# Editing a minibinder against a Pseudomonas DUF551 protein

Target, a DUF551 domain-containing protein from Pseudomonas: MSFWQSIATAPKDGTEIILRRGDRVTSGAWIVWSNSESEFTSTGVYLGMVEYDSGTSWSSWDGGFTDEEPPTHWQPLPKAHAD

Starting design, a 94-residue helical minibinder: QRRKSFERRERRLRLEALREPFEETLEEALEAKEQRSPRAFQLLHQARNPMKDIEEVLEDEEDAERLRRFLEENPNDPDNQRRALDFVRRILRQ

Predicted complex (target, then binder):
């Protein structure tokens, strides 16, 4: 039997878990993200990506969670096919 | 006319430069996914950064719109990001 737990108790260490909001159910994890932009010299030479922001959030394969519509419940991933 | 040609060449050079960080980050993300590492989600997010810059340098509005859809529909879907990378590679081969 699967038990949904409040998202407040979810691990935030990058462990992949099952996330839920309403009928939306998918696996994901708490991640550290960064936003960056490309940097070029005035002559057009590429210098790399430069971080300008970072944070943390729930991330999922379907991309369906936001800060405004976060997951509300979680449960551990089911065991792989044992036997 | 000549200014348009110069701007077109400049945009292509930037596109070529941005392809590599997009490709490398996405390949690392796919490898992490195969290993079932939670780093896969972080790397998929990071791959969006060069993809956004690529959209801004694309000359053709239809091409830019197609790439924008990948960013908006399923940004964390590695299949969509792979399709975006294949699309960029195709543009660069022409």
């Amino acid at each position: 039997m699967s038990f949904w737990q409040s998202i407040a108790t979810a691990p935030k260490d990058g462990t992949e878990i099952i996330l839920r909001r309403g009928d939306r159910v998918t696996s994901g994890a708490w991640i550290v993200w960064s936003n960056s932009e490309s940097e070029f010299t005035s002559t057009g030479v590429y210098l790399g990506m430069v971080e300008y922001d970072s944070g943390t959030s729930w991330s999922s394969w379907d991309g369906g969670f936001t800060d405004e519509e976060p997951p509300t419940h979680w449960q551990p991933l089911p065991k792989a096919h044992a036997d | 006319q000549r200014r348009k040609s110069f701007e077109r060449r400049e945009r292509r050079l930037r596109l070529e430069a941005l392809r590599e960080p997009f490709e490398e980050t996405l390949e690392e993300a796919l490898e992490a996914k195969e290993q079932r590492s939670p780093r896969a989600f972080q790397l998929l997010h990071q791959a969006r950064n060069p993809m956004k810059d690529i959209e801004e340098v694309l000359e053709d509005e239809e091409d830019a719109e197609r790439l924008r859809r990948f960013l908006e529909e399923n940004p964390n879907d590695p299949d969509n990001q792979r399709r975006a990378l294949d699309f960029v590679r195709r543009i660069l081969r022409q």

The site combines strands and loops of the target. Binder helix 1 lies against a loop and strand bearing target Y46 and F40. Helix 2 follows the target strand from W33 to S38, hydrogen-bonding along it, while several parts of the binder gather around target W61 in another loop.

Every verdict on binding here comes from a calculation on a modelled interface, so neither structures nor outcomes are measured. Each trial is compared with the working design, the best found so far.

## Trial 1: A40L and D77I

The pair A40L and D77I is predicted to be severely damaging. Binder A40, in helix 2, originally rests against target W61, which binder loop residue D77 grazes. The variant cannot be placed reliably on the target, so its contacts are unknown. Crowding around the tryptophan is one possible cause. The starting design stays.

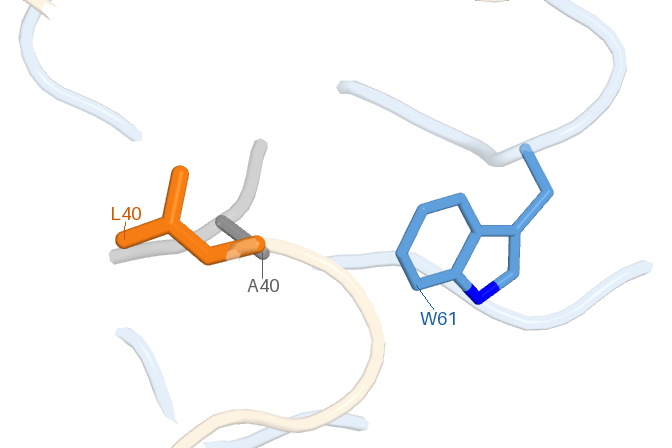
A40L near target W61, overlaid on the earlier pose, with the old side chain gray, the new one orange and target residues blue. Dashes in these pictures mark polar contacts in a single prediction; the description keeps to bonds found in a majority of the models.

## Trial 2: L13R and P21V

With L13R and P21V, both in helix 1, the variant outperforms the working design in silico. Binder L13 has no lasting contact, whereas the longer R13 hydrogen-bonds to the backbone of target T43 and lies against G44 and V45. Binder V21 keeps proline's contact with target Y46 and adds M49. Elsewhere, binder H45 loses its hydrogen bonds but meets target I31, and binder D77 gains a backbone bond to target W61.

Better coverage of the loop may help, as may removing a proline from a helix. Both edits are carried forward.

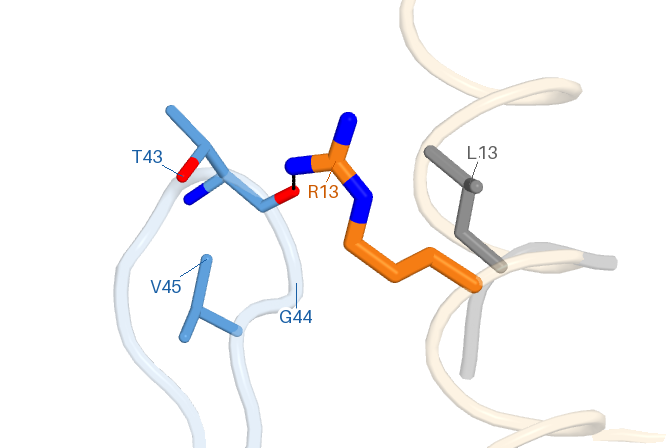
L13R beside target T43, G44 and V45.

## Trial 3: F41M and N49G

F41M with N49G is expected to give a weaker binder. In helix 2, M41 stays near target W61 and picks up S59, but loses the ring's contacts with target E16 and A29. Binder G49 gives up asparagine's hydrogen bonds to target S34 and S36. Either loss could matter, and neither edit is kept.

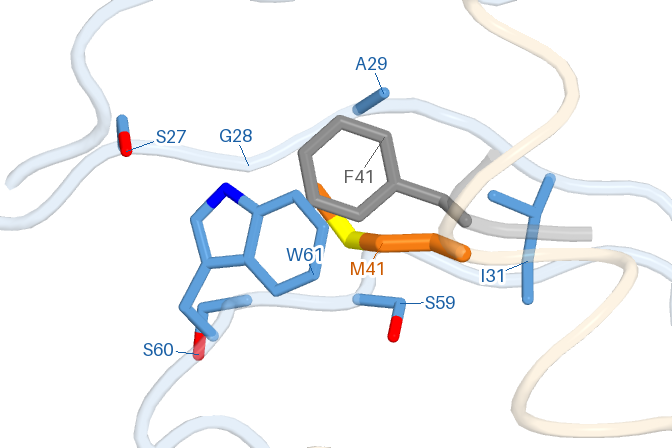
F41M among target G28, A29, S59, S60 and W61.

## Trial 4: A17Y and F41M

The combination of A17Y and F41M underperforms badly in silico and is dropped. In helix 1, Y17 adds target F40 to alanine's contact with Y46. Binder M41 again misses target E16 and A29. The repeated loss suggests that a flat ring fits this surface better than a flexible chain, although F41M is not tested alone and the bulky tyrosine may carry its own cost.

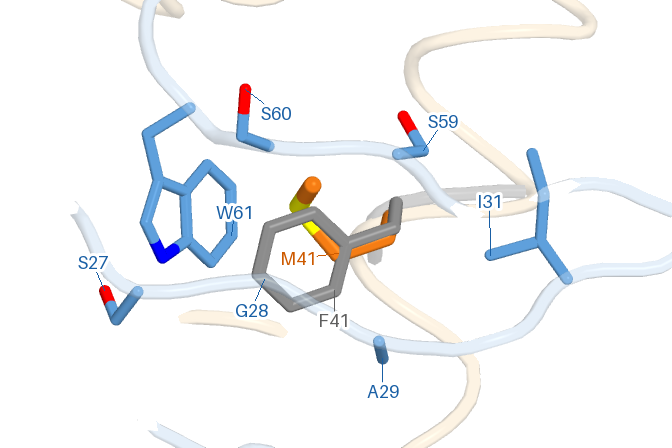
F41M with target G28, A29, I31 and W61.

## Trial 5: H45D and D53Y

Together, H45D and D53Y in helix 2 are predicted to be highly damaging. Binder D45 still touches target I31 and W33 and adds a bond to the S34 backbone. Binder Y53 leans on target E37 and S38 but loses aspartate's hydrogen bonds to S38. A short acceptor may suit this strand better than a large ring, though the new charge at binder position 45 could also contribute. Both edits are discarded.

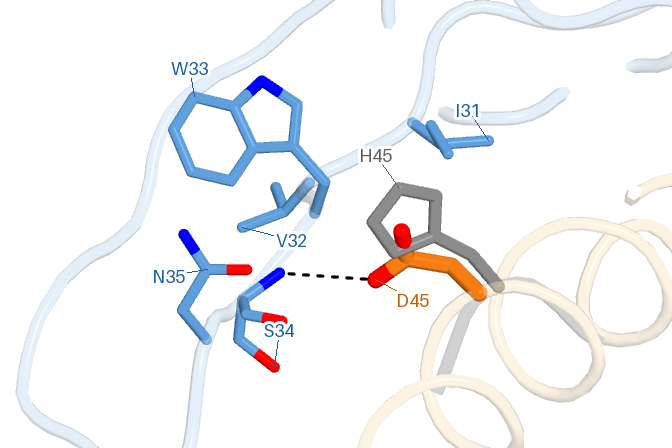
H45D along target I31 to N35.

## Trial 6: Q42R

Q42R is predicted to be tolerated, with little change. At this helix 2 position, glutamine and arginine alike only brush target I31 and V32, so the added length and charge appear to find no partner. The working design keeps Q42.

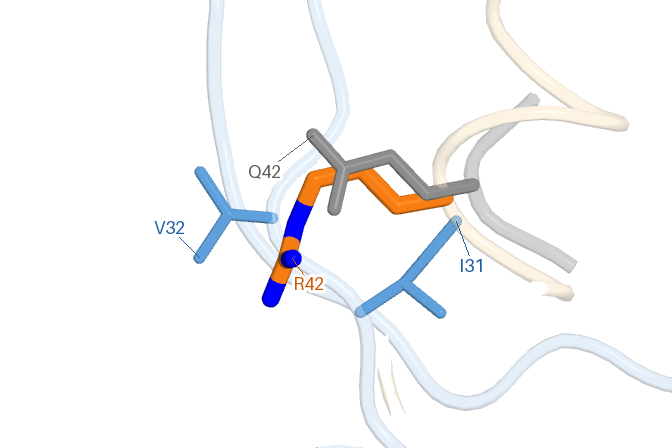
Q42R near target I31 and V32.

## Trial 7: R14K and L18I

A much weaker binder is expected from R14K with L18I. Both helix 1 positions still touch target F40, and binder I18 adds target S38, while binder R13 loses target G44. These small shifts hardly explain the outcome. Arginine's flat guanidinium group or leucine's shape may fit the target ring better, and both residues are retained.

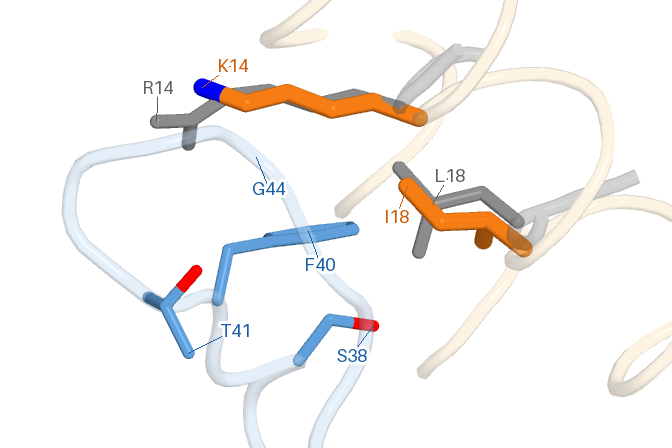
R14K and L18I with target S38, F40, T41 and G44.

## Trial 8: Q42R and L44G

Pairing Q42R with L44G in helix 2 is predicted to be advantageous. Binder R42 now settles against target I31 and V32. Binder G44 loses leucine's contact with target W61, and binder D77 trades its backbone bond to W61 for packing.

Because Q42R alone changes little, the gain appears to depend on L44G, by itself or together with the arginine. Removing bulk may let neighbouring residues sit more closely. Both edits enter the working design.

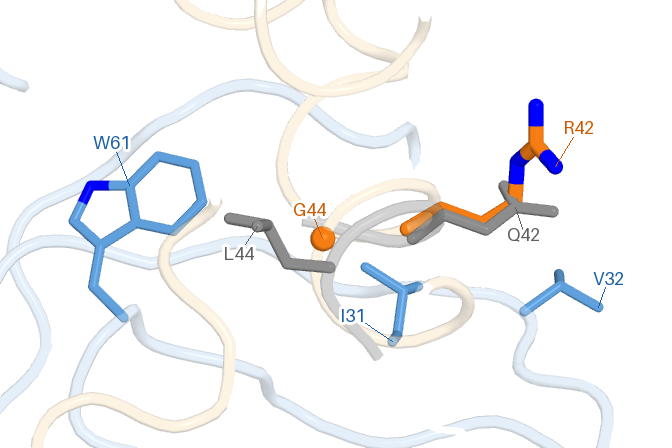
Q42R and L44G with target I31, V32 and W61.

## Trial 9: N74A

N74A performs about as well as the working design in silico. Binder N74, in a loop, rests on target D62, whereas alanine only skims D62 and W61. This contact seems to contribute little. The edit is not adopted.

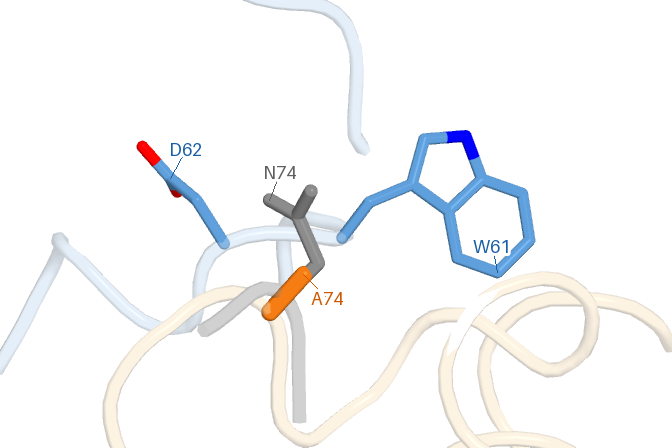
N74A beside target W61 and D62.

## Trial 10: E59G and N74A

E59G with N74A leaves expected binding essentially unchanged. Binder loop position 59 makes no persistent target contact as either glutamate or glycine, and binder A74 again loosens the contact with target D62. Neither side chain appears essential, and the working design stands.

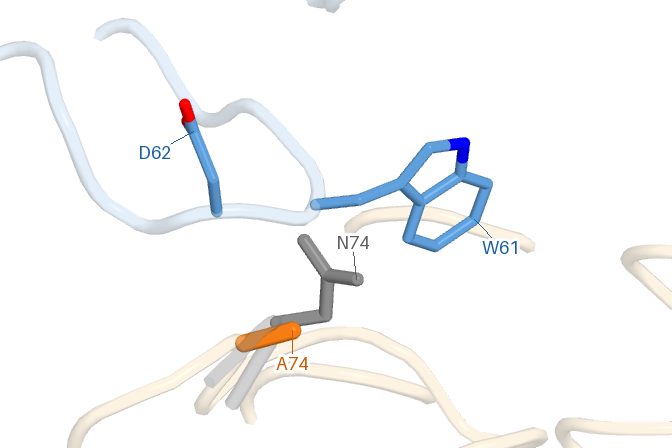
N74A with target W61 and D62.

## Trial 11: L18V and P38I

The variant carrying L18V and P38I underperforms by a wide margin in silico. Beforehand, binder L18 in helix 1 touches target F40, and binder loop residue P38 grazes target G14. No dependable binding arrangement emerges afterward. Valine may be too short for the ring, or the loop may need proline's rigidity. Both edits are dropped.

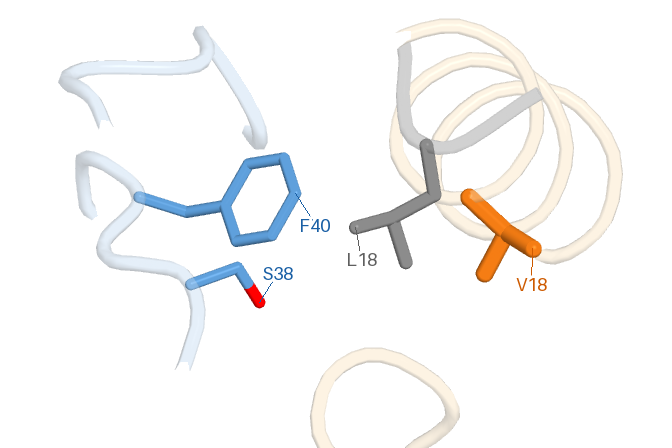
L18V near target S38 and F40, overlaid on the earlier pose.

## Trial 12: R14M and L18Y

R14M and L18Y together are predicted to be strongly damaging and are set aside. Both new side chains still meet target F40, and binder Y18 also reaches target S38. However, binder F6 and R13 lose target T43 and V45, respectively, and binder N49 loses its bond to the target S36 backbone. As in trial 7, touching F40 is evidently not enough; the shapes around it may determine how helix 1 sits.

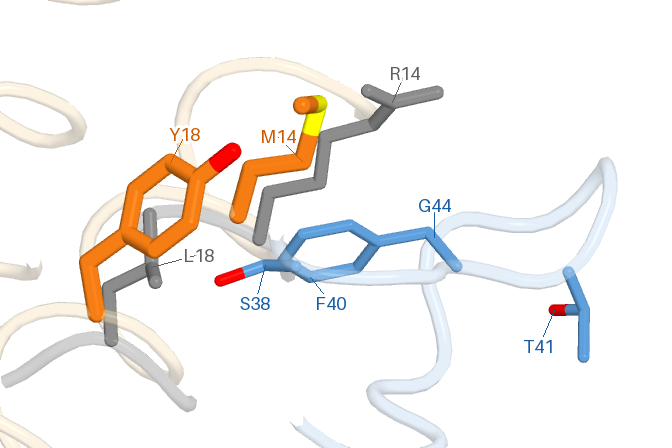
L18Y and R14M with target S38, F40, T41 and G44.

## Trial 13: N49D

N49D is expected to make a stronger binder and is carried forward. In helix 2, D49 keeps asparagine's packing against target N35 and S36 and its bond to the S36 backbone, but loses the bonds to the S34 backbone and S36 side chain. Meanwhile, binder H45 gains a hydrogen bond to target N35, binder F41 adds target S59, and binder R13 loses target V45.

Aspartate is nearly the same size as asparagine, and its charged carboxylate may accept a backbone hydrogen bond more effectively. The quality of a bond can matter more than the number formed.

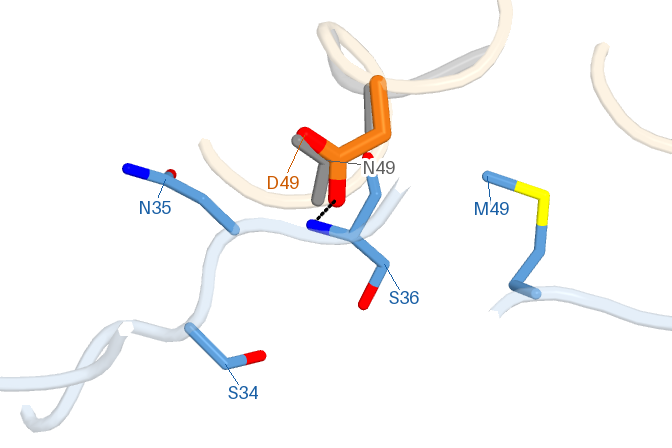
N49D with target S34, N35, S36 and M49.

## Trial 14: D49N and P50V

D49N combined with P50V underperforms in silico. The restored binder N49 bonds to the target S34 backbone in place of aspartate's contacts with N35 and S36. Next along helix 2, V50 loses proline's faint touch on target M49, and binder R42 and H45 both leave target I31. The helix may have shifted along the strand. Neither edit is kept.

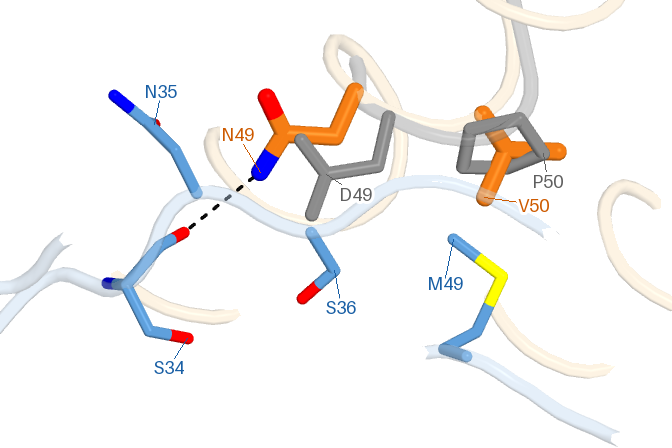
D49N and P50V with target S34, N35, S36 and M49.

## Trial 15: D49N and R93A

A weaker binder is expected from D49N with R93A. Binder N49 recovers its earlier hydrogen bonds, while binder H45 loses its bond to target N35. Position 93, in helix 4, has no stable target contact before or after. The likeliest reading is a reversal of trial 13, though an indirect effect of R93A is possible. The working design is unchanged.

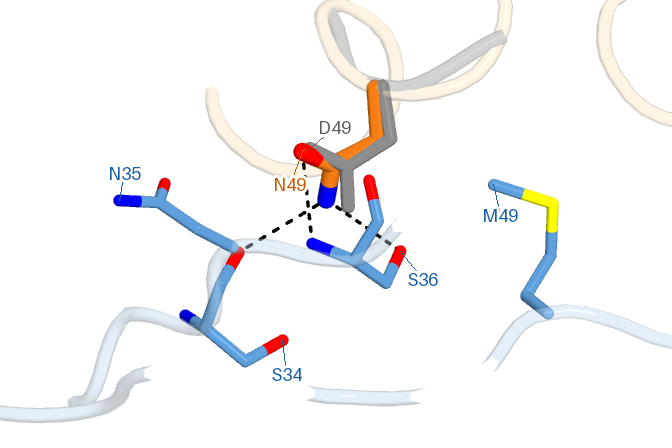
D49N beside target S34, N35, S36 and M49.

## Trial 16: N74A

N74A, now in the presence of binder D49, is again predicted to be tolerated. The contact with target D62 fades, and neighbouring binder P75 picks up target G63. This edge of the interface appears forgiving, but without a gain N74 stays.

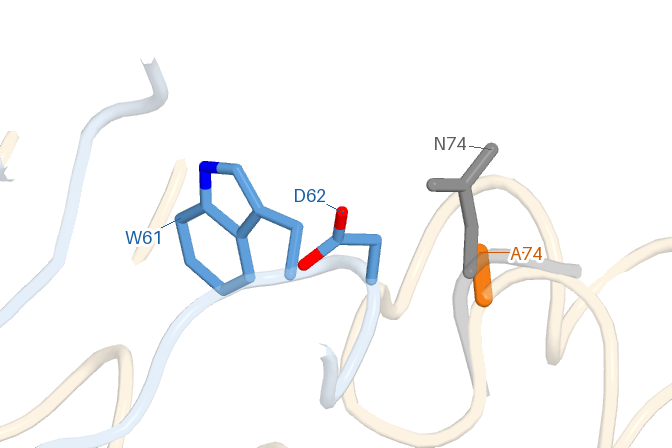
N74A near target W61 and D62.

## Trial 17: P50V and E55F

The helix 2 edits P50V and E55F are predicted to be very damaging. Binder V50 loses the light contact with target M49, and position 55 engages the target in neither form. Binder D49, however, stops packing against target N35 and S36, which suggests an indirect effect through the shape of the helix. Both edits are discarded.

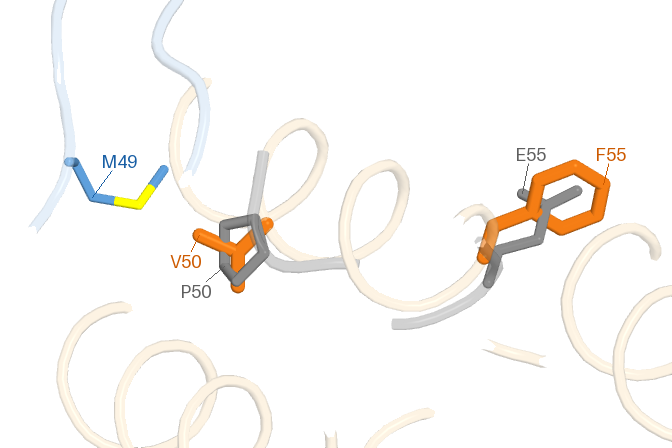
P50V and E55F with target M49.

## Trial 18: R14M and N76D

With R14M and N76D, the design is expected to be a far weaker binder. In the working design, R14 lies on target F40, while binder loop residue N76 hydrogen-bonds to the backbone of target S60 and W61 and rests against W61. The variant has no trustworthy placement. Aspartate lacks asparagine's side-chain donor and brings negative charge near target D62, either of which could hurt. R14M also features in trial 12, so the cause remains unresolved, and neither edit is kept.

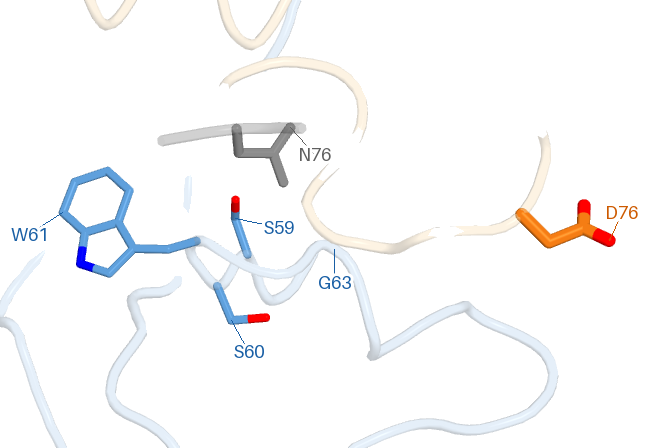
N76D near target S59, S60, W61 and G63, overlaid on the earlier pose.

## Trial 19: P50V

On its own, P50V underperforms heavily in silico and is rejected. Both proline and valine merely graze target M49, but binder R42 and H45 lose target I31, and binder D49 loses target N35.

Every variant containing P50V disturbs contacts along this strand, suggesting that proline shapes helix 2 to follow it. The contacts do not explain why the penalty is milder alongside D49N in trial 14.

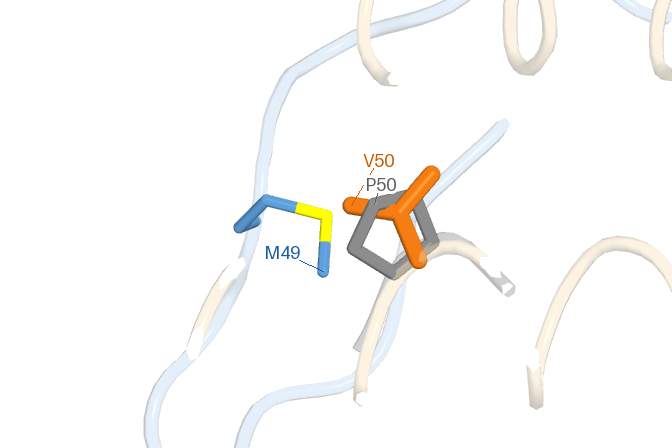
P50V beside target M49.

## The design with L13R, P21V, Q42R, L44G and N49D

The best design is the one reached in trial 13, which far outperforms the start in silico.

Final sequence: QRRKSFERRERRRRLEALREVFEETLEEALEAKEQRSPRAFRLGHQARDPMKDIEEVLEDEEDAERLRRFLEENPNDPDNQRRALDFVRRILRQ

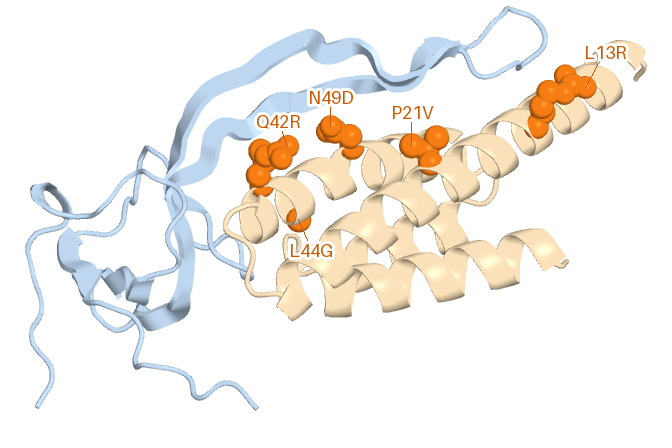
The whole final complex, with the target pale blue, the binder pale orange and side chains that differ from the start as orange spheres.

## What this target wants from a binder

On helix 1, the predictions favor R14 and L18 against target F40; every variant altering either fares much worse, though always with a second edit present. They also favor the pair R13 and V21, which supplies a long hydrogen-bond donor for the target T43 backbone and a compact hydrophobic group for target Y46 and M49.

On helix 2, they favor short acceptors, D49 and D53, facing target S36 and S38, with H45 and R42 over target I31. Binder P50 is worth preserving despite its slight contact. Around target W61, the preferred arrangement has an aromatic F41, a neutral amide at N76 and, alongside R42, glycine at binder position 44.

The predictions argue most directly against valine at binder position 50. Paired edits also caution against methionine at 41, added bulk at 40 or 53, and negative charge at 76. Binder positions 59 and 74 accept the smaller residues tried, with no predicted benefit.